Interface edits in a minibinder designed against a PadR family regulator

The starting design is a 64-residue, three-helix minibinder that lays its second helix against a PadR family transcriptional regulator from Micrococcus terreus. All structures here are computed, and every binding effect is a prediction drawn from them rather than a measurement.

Target sequence: MGSAAGQQWPAAWSRTALPTAILAVLRGGPRHGYRLATELEGRGFGRPRGGSLYPLLGRLEEDGLIASTWEPGQTGPGRRTYRLTAQGTAQLAQERAQWAALVTALTADAATEHDDGPVTTGAQGEGP

Starting design: GPLSERARRLFREYKRLFEYLRRHGKASPEVRFIYEMLVDAYEEEKDGDVLELIREFQEALRRQ

Structure prediction before any mutation:
Amino acid sequence: MGSAAGQQWPAAWSRTALPTAILAVLRGGPRHGYRLATELEGRGFGRPRGGSLYPLLGRLEEDGLIASTWEPGQTGPGRRTYRLTAQGTAQLAQERAQWAALVTALTADAATEHDDGPVTTGAQGEGP
Amino acid sequence: GPLSERARRLFREYKRLFEYLRRHGKASPEVRFIYEMLVDAYEEEKDGDVLELIREFQEALRRQ
């Protein structure tokens, strides 16, 4: 899942989850910006425009969640590699737990009302 | 295919930024980030059209 080109989350979901997704990609190791954008696209976040991705990476770096290293090029601008910091690793673990809890909240049946058949475990009505 | 579509998006984004650089005579940090992405893309895929764009951008930067 997430490896197929062309999958897209709803735009509002992508905007909200993109910071977590960036941390998740970088959990797999350092990335240049192009590879980061490509992996985000493969995870369904679309290819963020450079103008959208740049400010977000800046905020994550300012918050201490990622760091970058710039190496000058021989014939042009250098290349920048982004990586997760120790603080970013901890934040990602927290955010993954929070996202998992949100999914559980969104997909769980209501606990007390019977609105489904007997195969649903949420059918705990006041019956005898 | 997918590589061709990525190159087309980079080309459109680069063209807009190149026109901005030519008009204003300098690159903003955003423009430099996009240029860095073009360099990264070339190192990943070795697309000659992308390399040409990189060289054009480098020339434009030298004129500043």
């Amino acid at each position: 899942m997430g490896s197929a080109a062309g999958q897209q989350w709803p735009a509002a979901w992508s905007r909200t989850a993109l910071p977590t997704a960036i941390l998740a990609v970088l959990r797999g190791g350092p990335r240049h910006g192009y590879r980061l954008a490509t992996e985000l696209e493969g995870r369904g976040f679309g290819r963020p425009r450079g103008g959208s991705l740049y400010p977000l990476l800046g905020r994550l770096e300012e918050d201490g969640l990622i760091a970058s290293t710039w190496e000058p090029g021989q014939t042009g601008p250098g290349r920048r590699t982004y990586r997760l910091t120790a603080q970013g690793t901890a934040q990602l673990a927290q955010e993954r737990a929070q996202w998992a809890a949100l999914v559980t909240a969104l997909t769980a049946d209501a606990a007390t009302e019977h609105d489904d058949g007997p195969v649903t475990t949420g059918a705990q009505g006041e019956g005898p | 295919g997918p590589l061709s579509e990525r190159a087309r998006r980079l080309f459109r984004e680069y063209k807009r930024l190149f026109e901005y650089l030519r008009r204003h005579g300098k690159a903003s940090p955003e423009v430099r980030f996009i240029y860095e992405m073009l360099v990264d893309a070339y190192e990943e895929e070795k697309d000659g059209d992308v390399l040409e764009l990189i060289r054009e951008f480098q020339e434009a930067l030298r004129r500043q």

Early in helix 2, binder F33 nestles among target G50, L53, Y54, L57 and Y82. Farther along, binder D40, A41, E44 and the loop residue E45 gather around target Y34, while D40 and E44 form salt bridges with target R79 and R35, respectively. On helix 1, binder R9 pairs with target E41, and both R6 and R9 lie near the positive charge of target R47. This design is the first incumbent, the best design so far, from which each candidate is made.

The first candidate carries E30→W and F33→Y. Binder E30 grazes target G51, and F33 occupies the largely hydrophobic patch around target Y54. Calculations indicate that the pair disfavors complex formation, so the incumbent stays. No reliable pose emerges. The tyrosine hydroxyl may be costly to bury, but its effect cannot be separated from that of the bulky tryptophan.

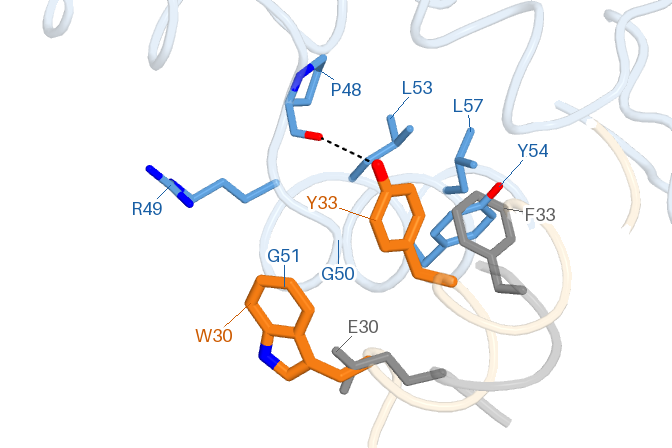
F33→Y and E30→W, with old side chains in gray, new ones in orange, and target residues including G50, G51, L53, Y54 and L57 in blue. These views use one predicted model apiece and draw its polar contacts as dashes; the text counts only contacts that most of the models share.

The next candidate combines R6→E, I34→Y and D40→A. Binder R6 sits near target R47 and I34 rests on target G50, while D40 pairs with target R79 and hydrogen-bonds to the target backbone at G33 and Y34. Predicted binding places it far above the incumbent, and all three edits carry forward. The pose shifts, and binder R6's replacement and R9 no longer present positive charges to target R47. Binder Y34 meets target G51 and Y54, A40 lies against target Y34, and E36 reaches target R79 and the R80 backbone. Less repulsion and a smaller residue at position 40 may both help the binder settle.

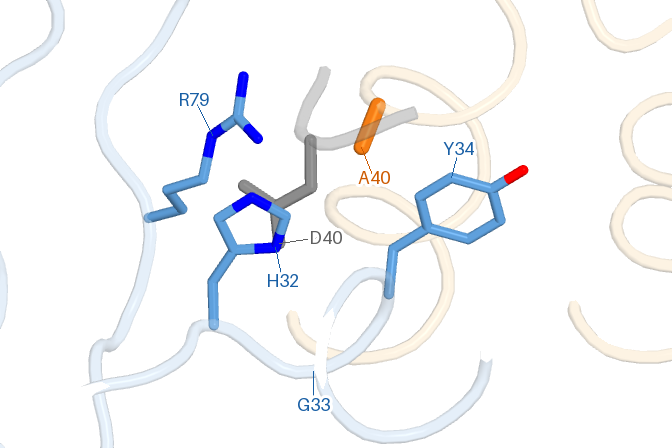
D40→A beside target H32, G33, Y34 and R79.

A40→I and E56→F follow. Binder A40 touches target Y34, while E56, on helix 3, lies along target R49 and hydrogen-bonds to the backbone of G50 and G51. Set against the incumbent, this candidate has far inferior predicted binding. It cannot be placed with confidence. Phenylalanine cannot accept those hydrogen bonds, and isoleucine may crowd a spot suited to alanine.

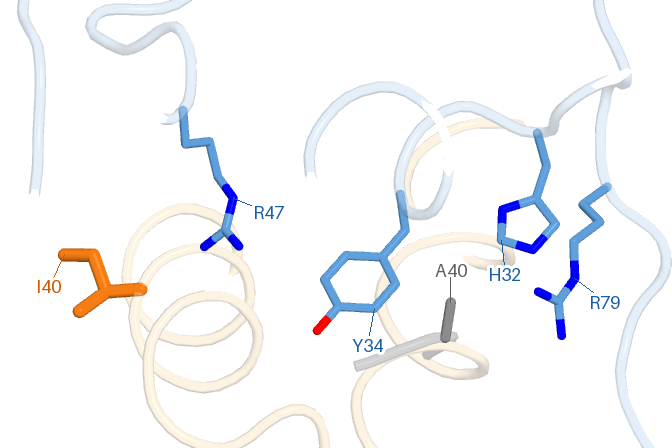
A40→I laid onto the earlier pose, with target H32, Y34, R47 and R79.

E52→T and R63→S both alter helix 3, where binder E52 forms a salt bridge with target R47 and R63 brushes target G50 and G51. In the models, the candidate looks like a much worse binder than the incumbent. Neither new residue holds a steady contact, and the hydrogen bonds from binder Y34 to target Y54 and from binder E56 to target G50 disappear. The lost salt bridge may have steadied the wider interface.

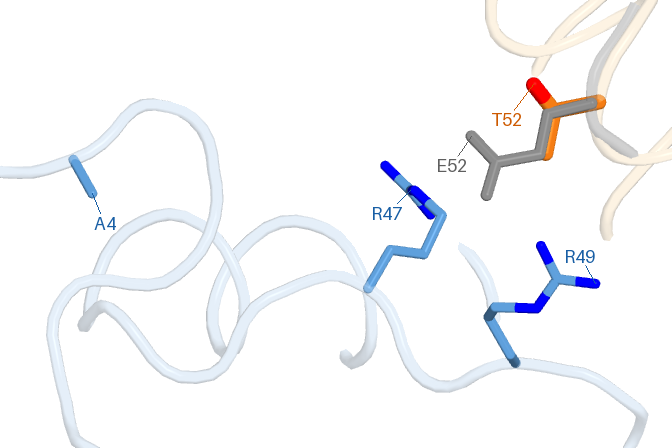
E52→T with target A4, R47 and R49.

E43→S and E56→L replace two binder glutamates, the first paired with target R79 and the second bonded to the target backbone at G50 and G51. In summary, the prediction is a large setback. The complex has no dependable pose, plausibly because polar anchors on two helices are removed at once.

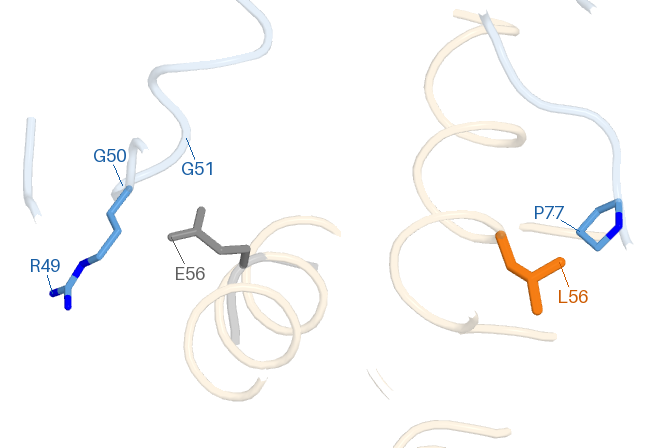
E56→L laid onto the earlier pose, with target R49, G50, G51 and P77.

Y34→I and A40→D restore two starting residues. In the incumbent, binder Y34 contacts target G51 and Y54, and binder A40 contacts target Y34. Calculations indicate that the reversal strongly disfavors complex formation. The binder adopts a different pose, with I34 disengaged and D40 bonding to target Y54 and R79. Since this candidate is the starting design plus R6→E, that edit alone does not reproduce the earlier gain.

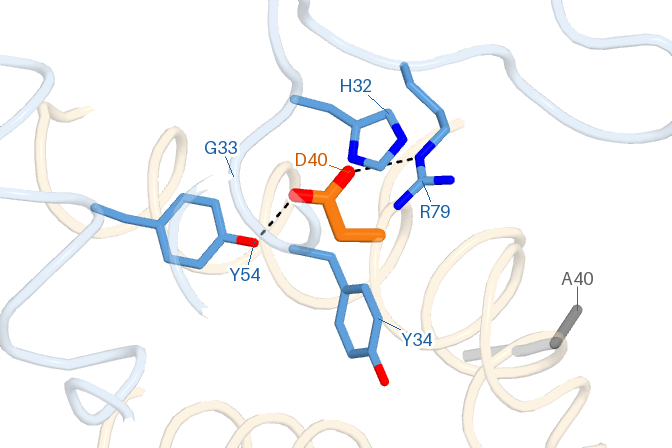
A40→D with the old binder laid onto the new pose, near target H32, Y34, Y54 and R79.

Another candidate brings together Y34→Q, D49→P and L53→A. Binder Y34 hydrogen-bonds to the backbone of target Y54. Binder D49 and L53 both touch target Y34, and D49 also pairs with target R47. The computed ranking places it below the incumbent. Q34 and A53 make no steady contact and P49 only skims target Y34, which gains a hydrogen bond from binder E44. Thinner coverage of that target ring probably contributes.

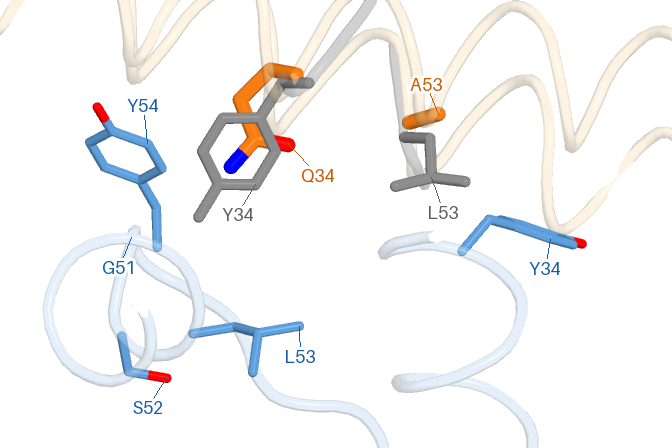
Binder Y34→Q and L53→A with target Y34, G51, L53 and Y54.

F33→Y, E36→L and E52→S change three separate contact sites. Binder F33 fills the hydrophobic patch, E36 hydrogen-bonds to the backbone of target R80, and E52 pairs with target R47. Compared with the incumbent, modelled binding is far inferior. No trustworthy pose results, and because each edit could disturb an existing interaction, none can be singled out.

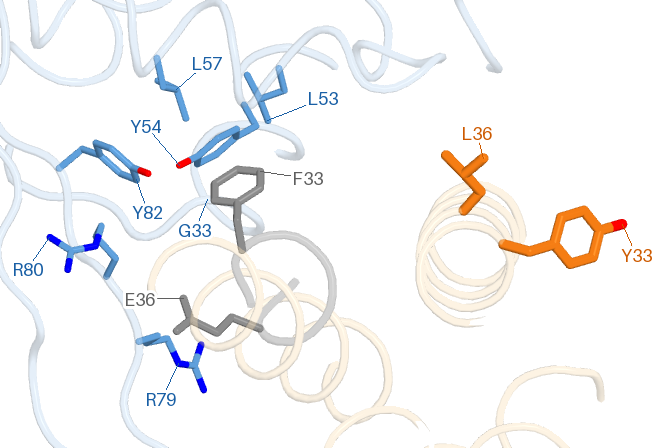
F33→Y and E36→L laid onto the earlier pose, with target L53, Y54, L57, R79, R80 and Y82.

F33→Y is next paired with E43→Q. Binder F33 touches target G33, L53, Y54, L57 and Y82, and E43 pairs with target R79. This candidate is predicted to be a much worse binder than the incumbent. Its placement is unresolved, as with both earlier candidates containing Y33. That recurrence suggests the patch tolerates a hydroxyl poorly, although the neutralized glutamate may also matter.

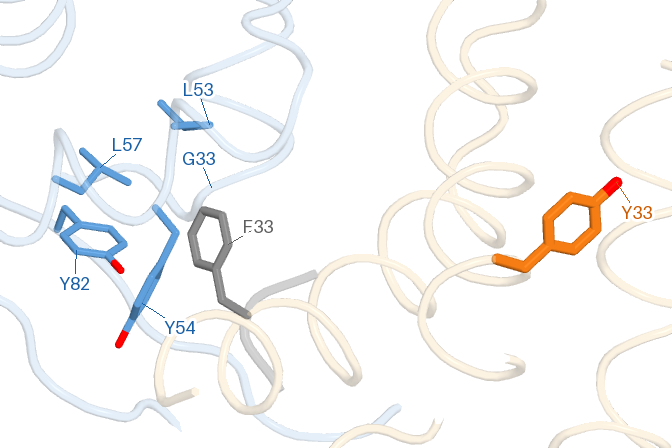
F33→Y laid onto the earlier pose, among target G33, L53, Y54, L57 and Y82.

The following candidate carries Y34→I and R55→E. Binder Y34 lies against target G51 and Y54, whereas R55 has no lasting target contact. The predicted result is an improvement, and this candidate becomes the incumbent. Binder I34 and F33 now touch target G50, while binder L53 and E56 engage target R47, with E56 giving up its bond to G51. E55 itself makes no steady contact, so any benefit from it may be longer-range attraction toward target R47 and R49. Isoleucine is evidently acceptable here, which points to D40 as the likelier liability in the earlier reversal.

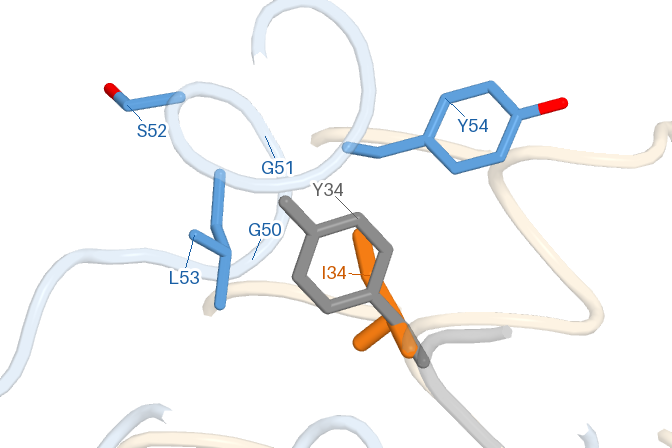
Binder Y34→I beside target G50, G51, S52, L53 and Y54.

K46→M, G48→W and E56→Q are made on this new incumbent. Binder K46 grazes target Y34, G48 has no steady partner, and E56 engages target R47, R49 and the G50 backbone. Calculations indicate that these edits strongly disfavor complex formation. The pose shifts, none of the new residues holds a contact, and binder E52 and L53 lose target R47. Removing the charge at position 56 may loosen helix 3, though tryptophan could also displace it.

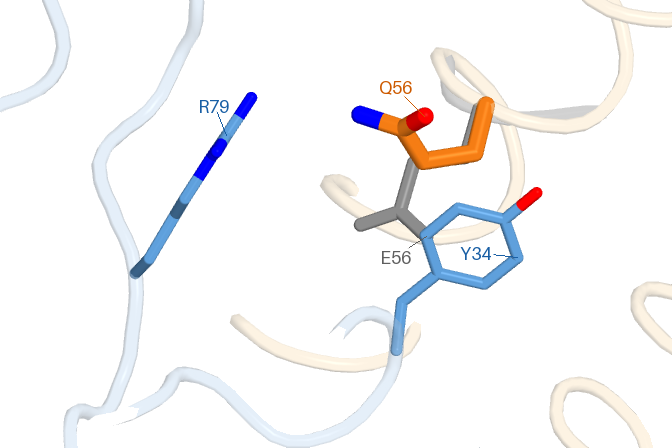
E56→Q with the old binder laid onto the new pose, showing target Y34 and R79.

I34→K, A40→E and E44→M run along helix 2. Binder I34 touches target G50, A40 and E44 touch target Y34, and E44 also pairs with target R35. Predicted binding places the candidate far below the incumbent. E40 gains a hydrogen bond to target H32 and a salt bridge with R79, but M44 cannot pair with R35 and K34 only brushes target G51. Binder F33 also loses target G50 and Y82. The new polar contacts seem to come at the expense of fit elsewhere.

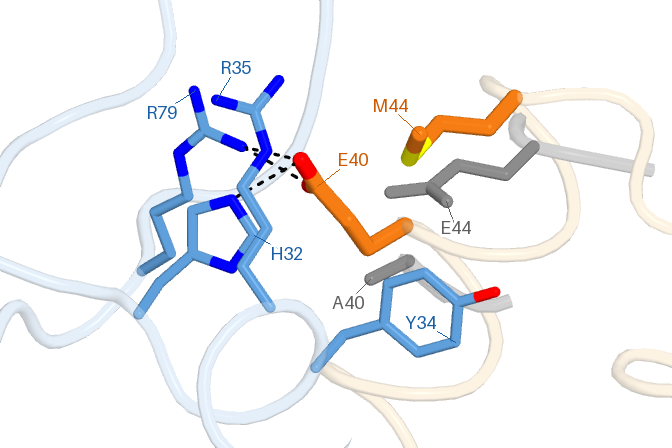
A40→E and E44→M with target H32, Y34, R35 and R79.

F33→G, I34→H and E56→L alter three binder residues that all contact target G50, with F33 also filling the hydrophobic patch. Set against the incumbent, the candidate has far inferior computed binding. No credible pose is found. Glycine would leave the patch empty, and leucine offers neither the charge nor the hydrogen bonding of glutamate.

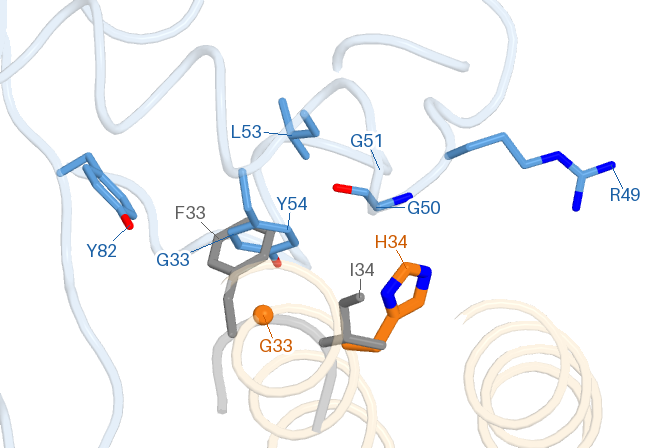
F33→G and I34→H with target G33, G50, L53, Y54 and Y82.

L53→F and E59→K come next. Binder L53 rests against target Y34 and R47, and E59 forms a salt bridge with target R49. As modelled, this looks like a much worse binder than the incumbent. Its position on the target is uncertain. The ring may be too large for the leucine site, and lysine would be expected to repel R49.

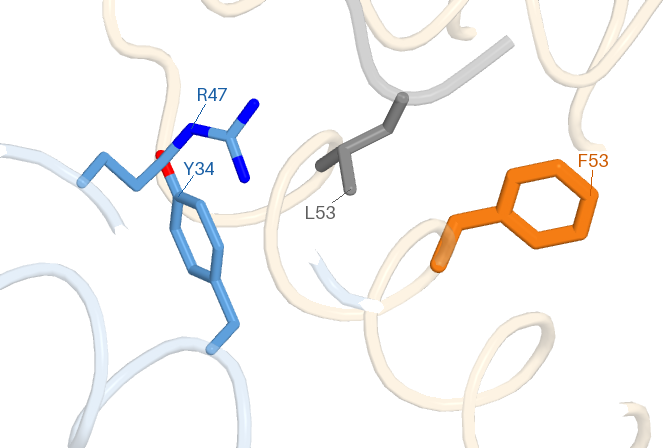
Binder L53→F laid onto the earlier pose, with target Y34 and R47.

G48→T, E52→Y and E56→D all fall in helix 3. Binder G48 has no steady contact, E52 and E56 pair with target R47, and E56 also bonds to the target G50 backbone. Overall, the prediction is a setback. D56 keeps the G50 bond and, along with binder E55, pairs with target R49, while Y52 makes a backbone hydrogen bond with that arginine. Binder E59 loses R49 and binder L53 loses R47. The regrouping around R49 apparently fails to repay the losses at R47.

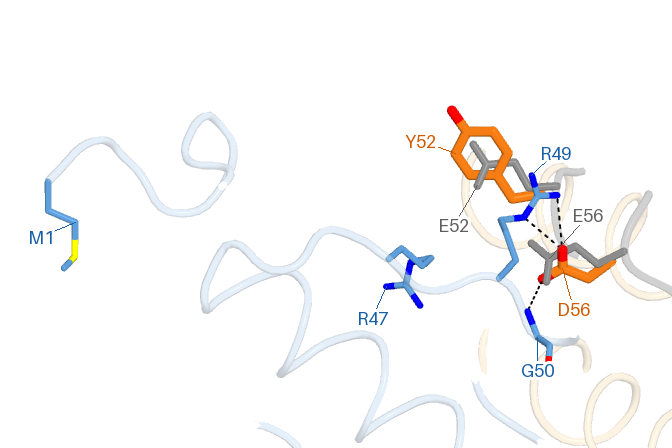
E56→D and E52→Y with target R47, R49 and G50.

P29→I and E44→Q lie at opposite ends of helix 2. Binder P29 lightly touches target Y54, and E44 engages target Y34 and R35. Calculations indicate that the pair strongly disfavors complex formation. There is no reliable pose to explain why. Loss of the R35 salt bridge is one possibility, and a changed helix start without proline is another.

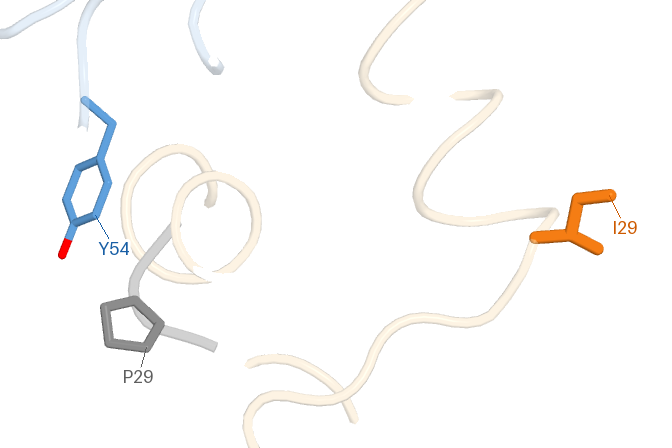
P29→I laid onto the earlier pose, beside target Y54.

E36→Y is combined with G48→R. Binder E36 lies along target R79 and hydrogen-bonds to the R80 backbone, while G48 has no lasting partner. The computed ranking places this candidate far below the incumbent. Y36 contacts target W70 instead, binder P29 and Y35 settle against target Y54 and P77, and R48 stays unengaged. The added packing may not replace the backbone bond, and the extra positive charge may suit this arginine-rich surface poorly.

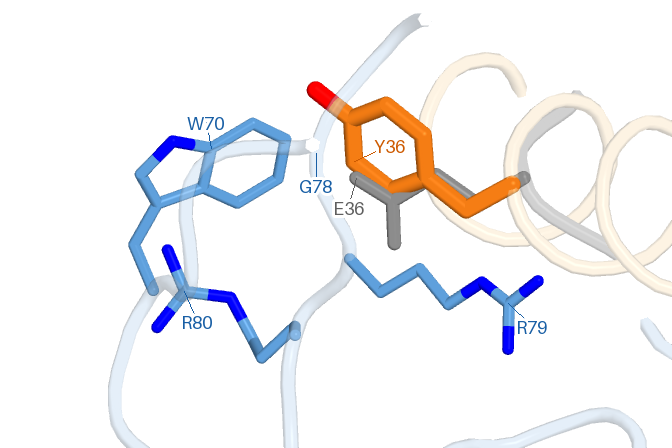
E36→Y with target W70, G78, R79 and R80.

E30→F, G48→F and E52→Y introduce three aromatic rings. Binder E30 touches target Y54, G48 has no steady contact, and E52 pairs with target R47. Compared with the incumbent, predicted binding is far inferior. The binder finds no well-defined placement, perhaps through a combination of added bulk and the missing salt bridge.

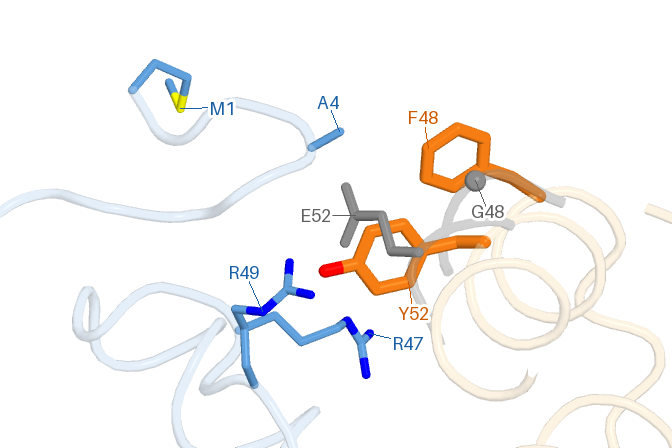
E52→Y and G48→F laid onto the earlier pose, with target M1, A4, R47 and R49.

The best design overall is the incumbent produced by Y34→I and R55→E. Because position 34 returns to isoleucine, it differs from the start only by R6→E, D40→A and R55→E. It is predicted to bind far better than the starting design, and its interface is modelled with confidence.

Final design: GPLSEEARRLFREYKRLFEYLRRHGKASPEVRFIYEMLVAAYEEEKDGDVLELIEEFQEALRRQ

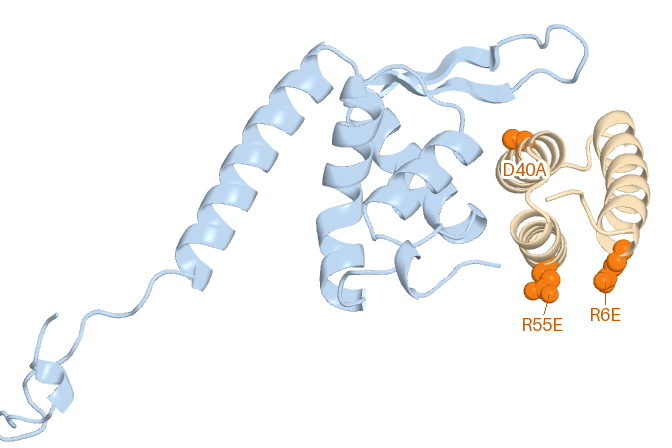
The whole final complex, with the target in pale blue, the binder in pale orange, and side chains that differ from the start as orange spheres.

Against this target, the predictions favor a hydrophobic center bordered by acidic side chains. On helix 2, they favor phenylalanine at binder position 33, seated among target L53, Y54, L57 and Y82, and a small alanine at position 40. Binder M37, A40, A41 and L53 provide nonpolar cover for target Y34. Binder position 34 accommodates isoleucine or tyrosine, depending on the surrounding sequence.

Around that center, the predictions favor carboxylates facing the target's arginines and exposed backbone. Binder E36 bonds to the backbone of target R80, E43 pairs with target R79, and E44 with target R35. On helix 3, binder D49, E52 and E56 converge on target R47, E56 also bonds to the target G50 backbone, and E59 pairs with target R49.

Every candidate carries several edits, so preferences at single positions remain inferences. Taken together, the predictions argue against tyrosine or glycine at binder position 33, larger or acidic residues at 40, replacement of G48 or L53, positive charge near the target's arginines, and trading the interface glutamates for neutral side chains, even where new contacts appear.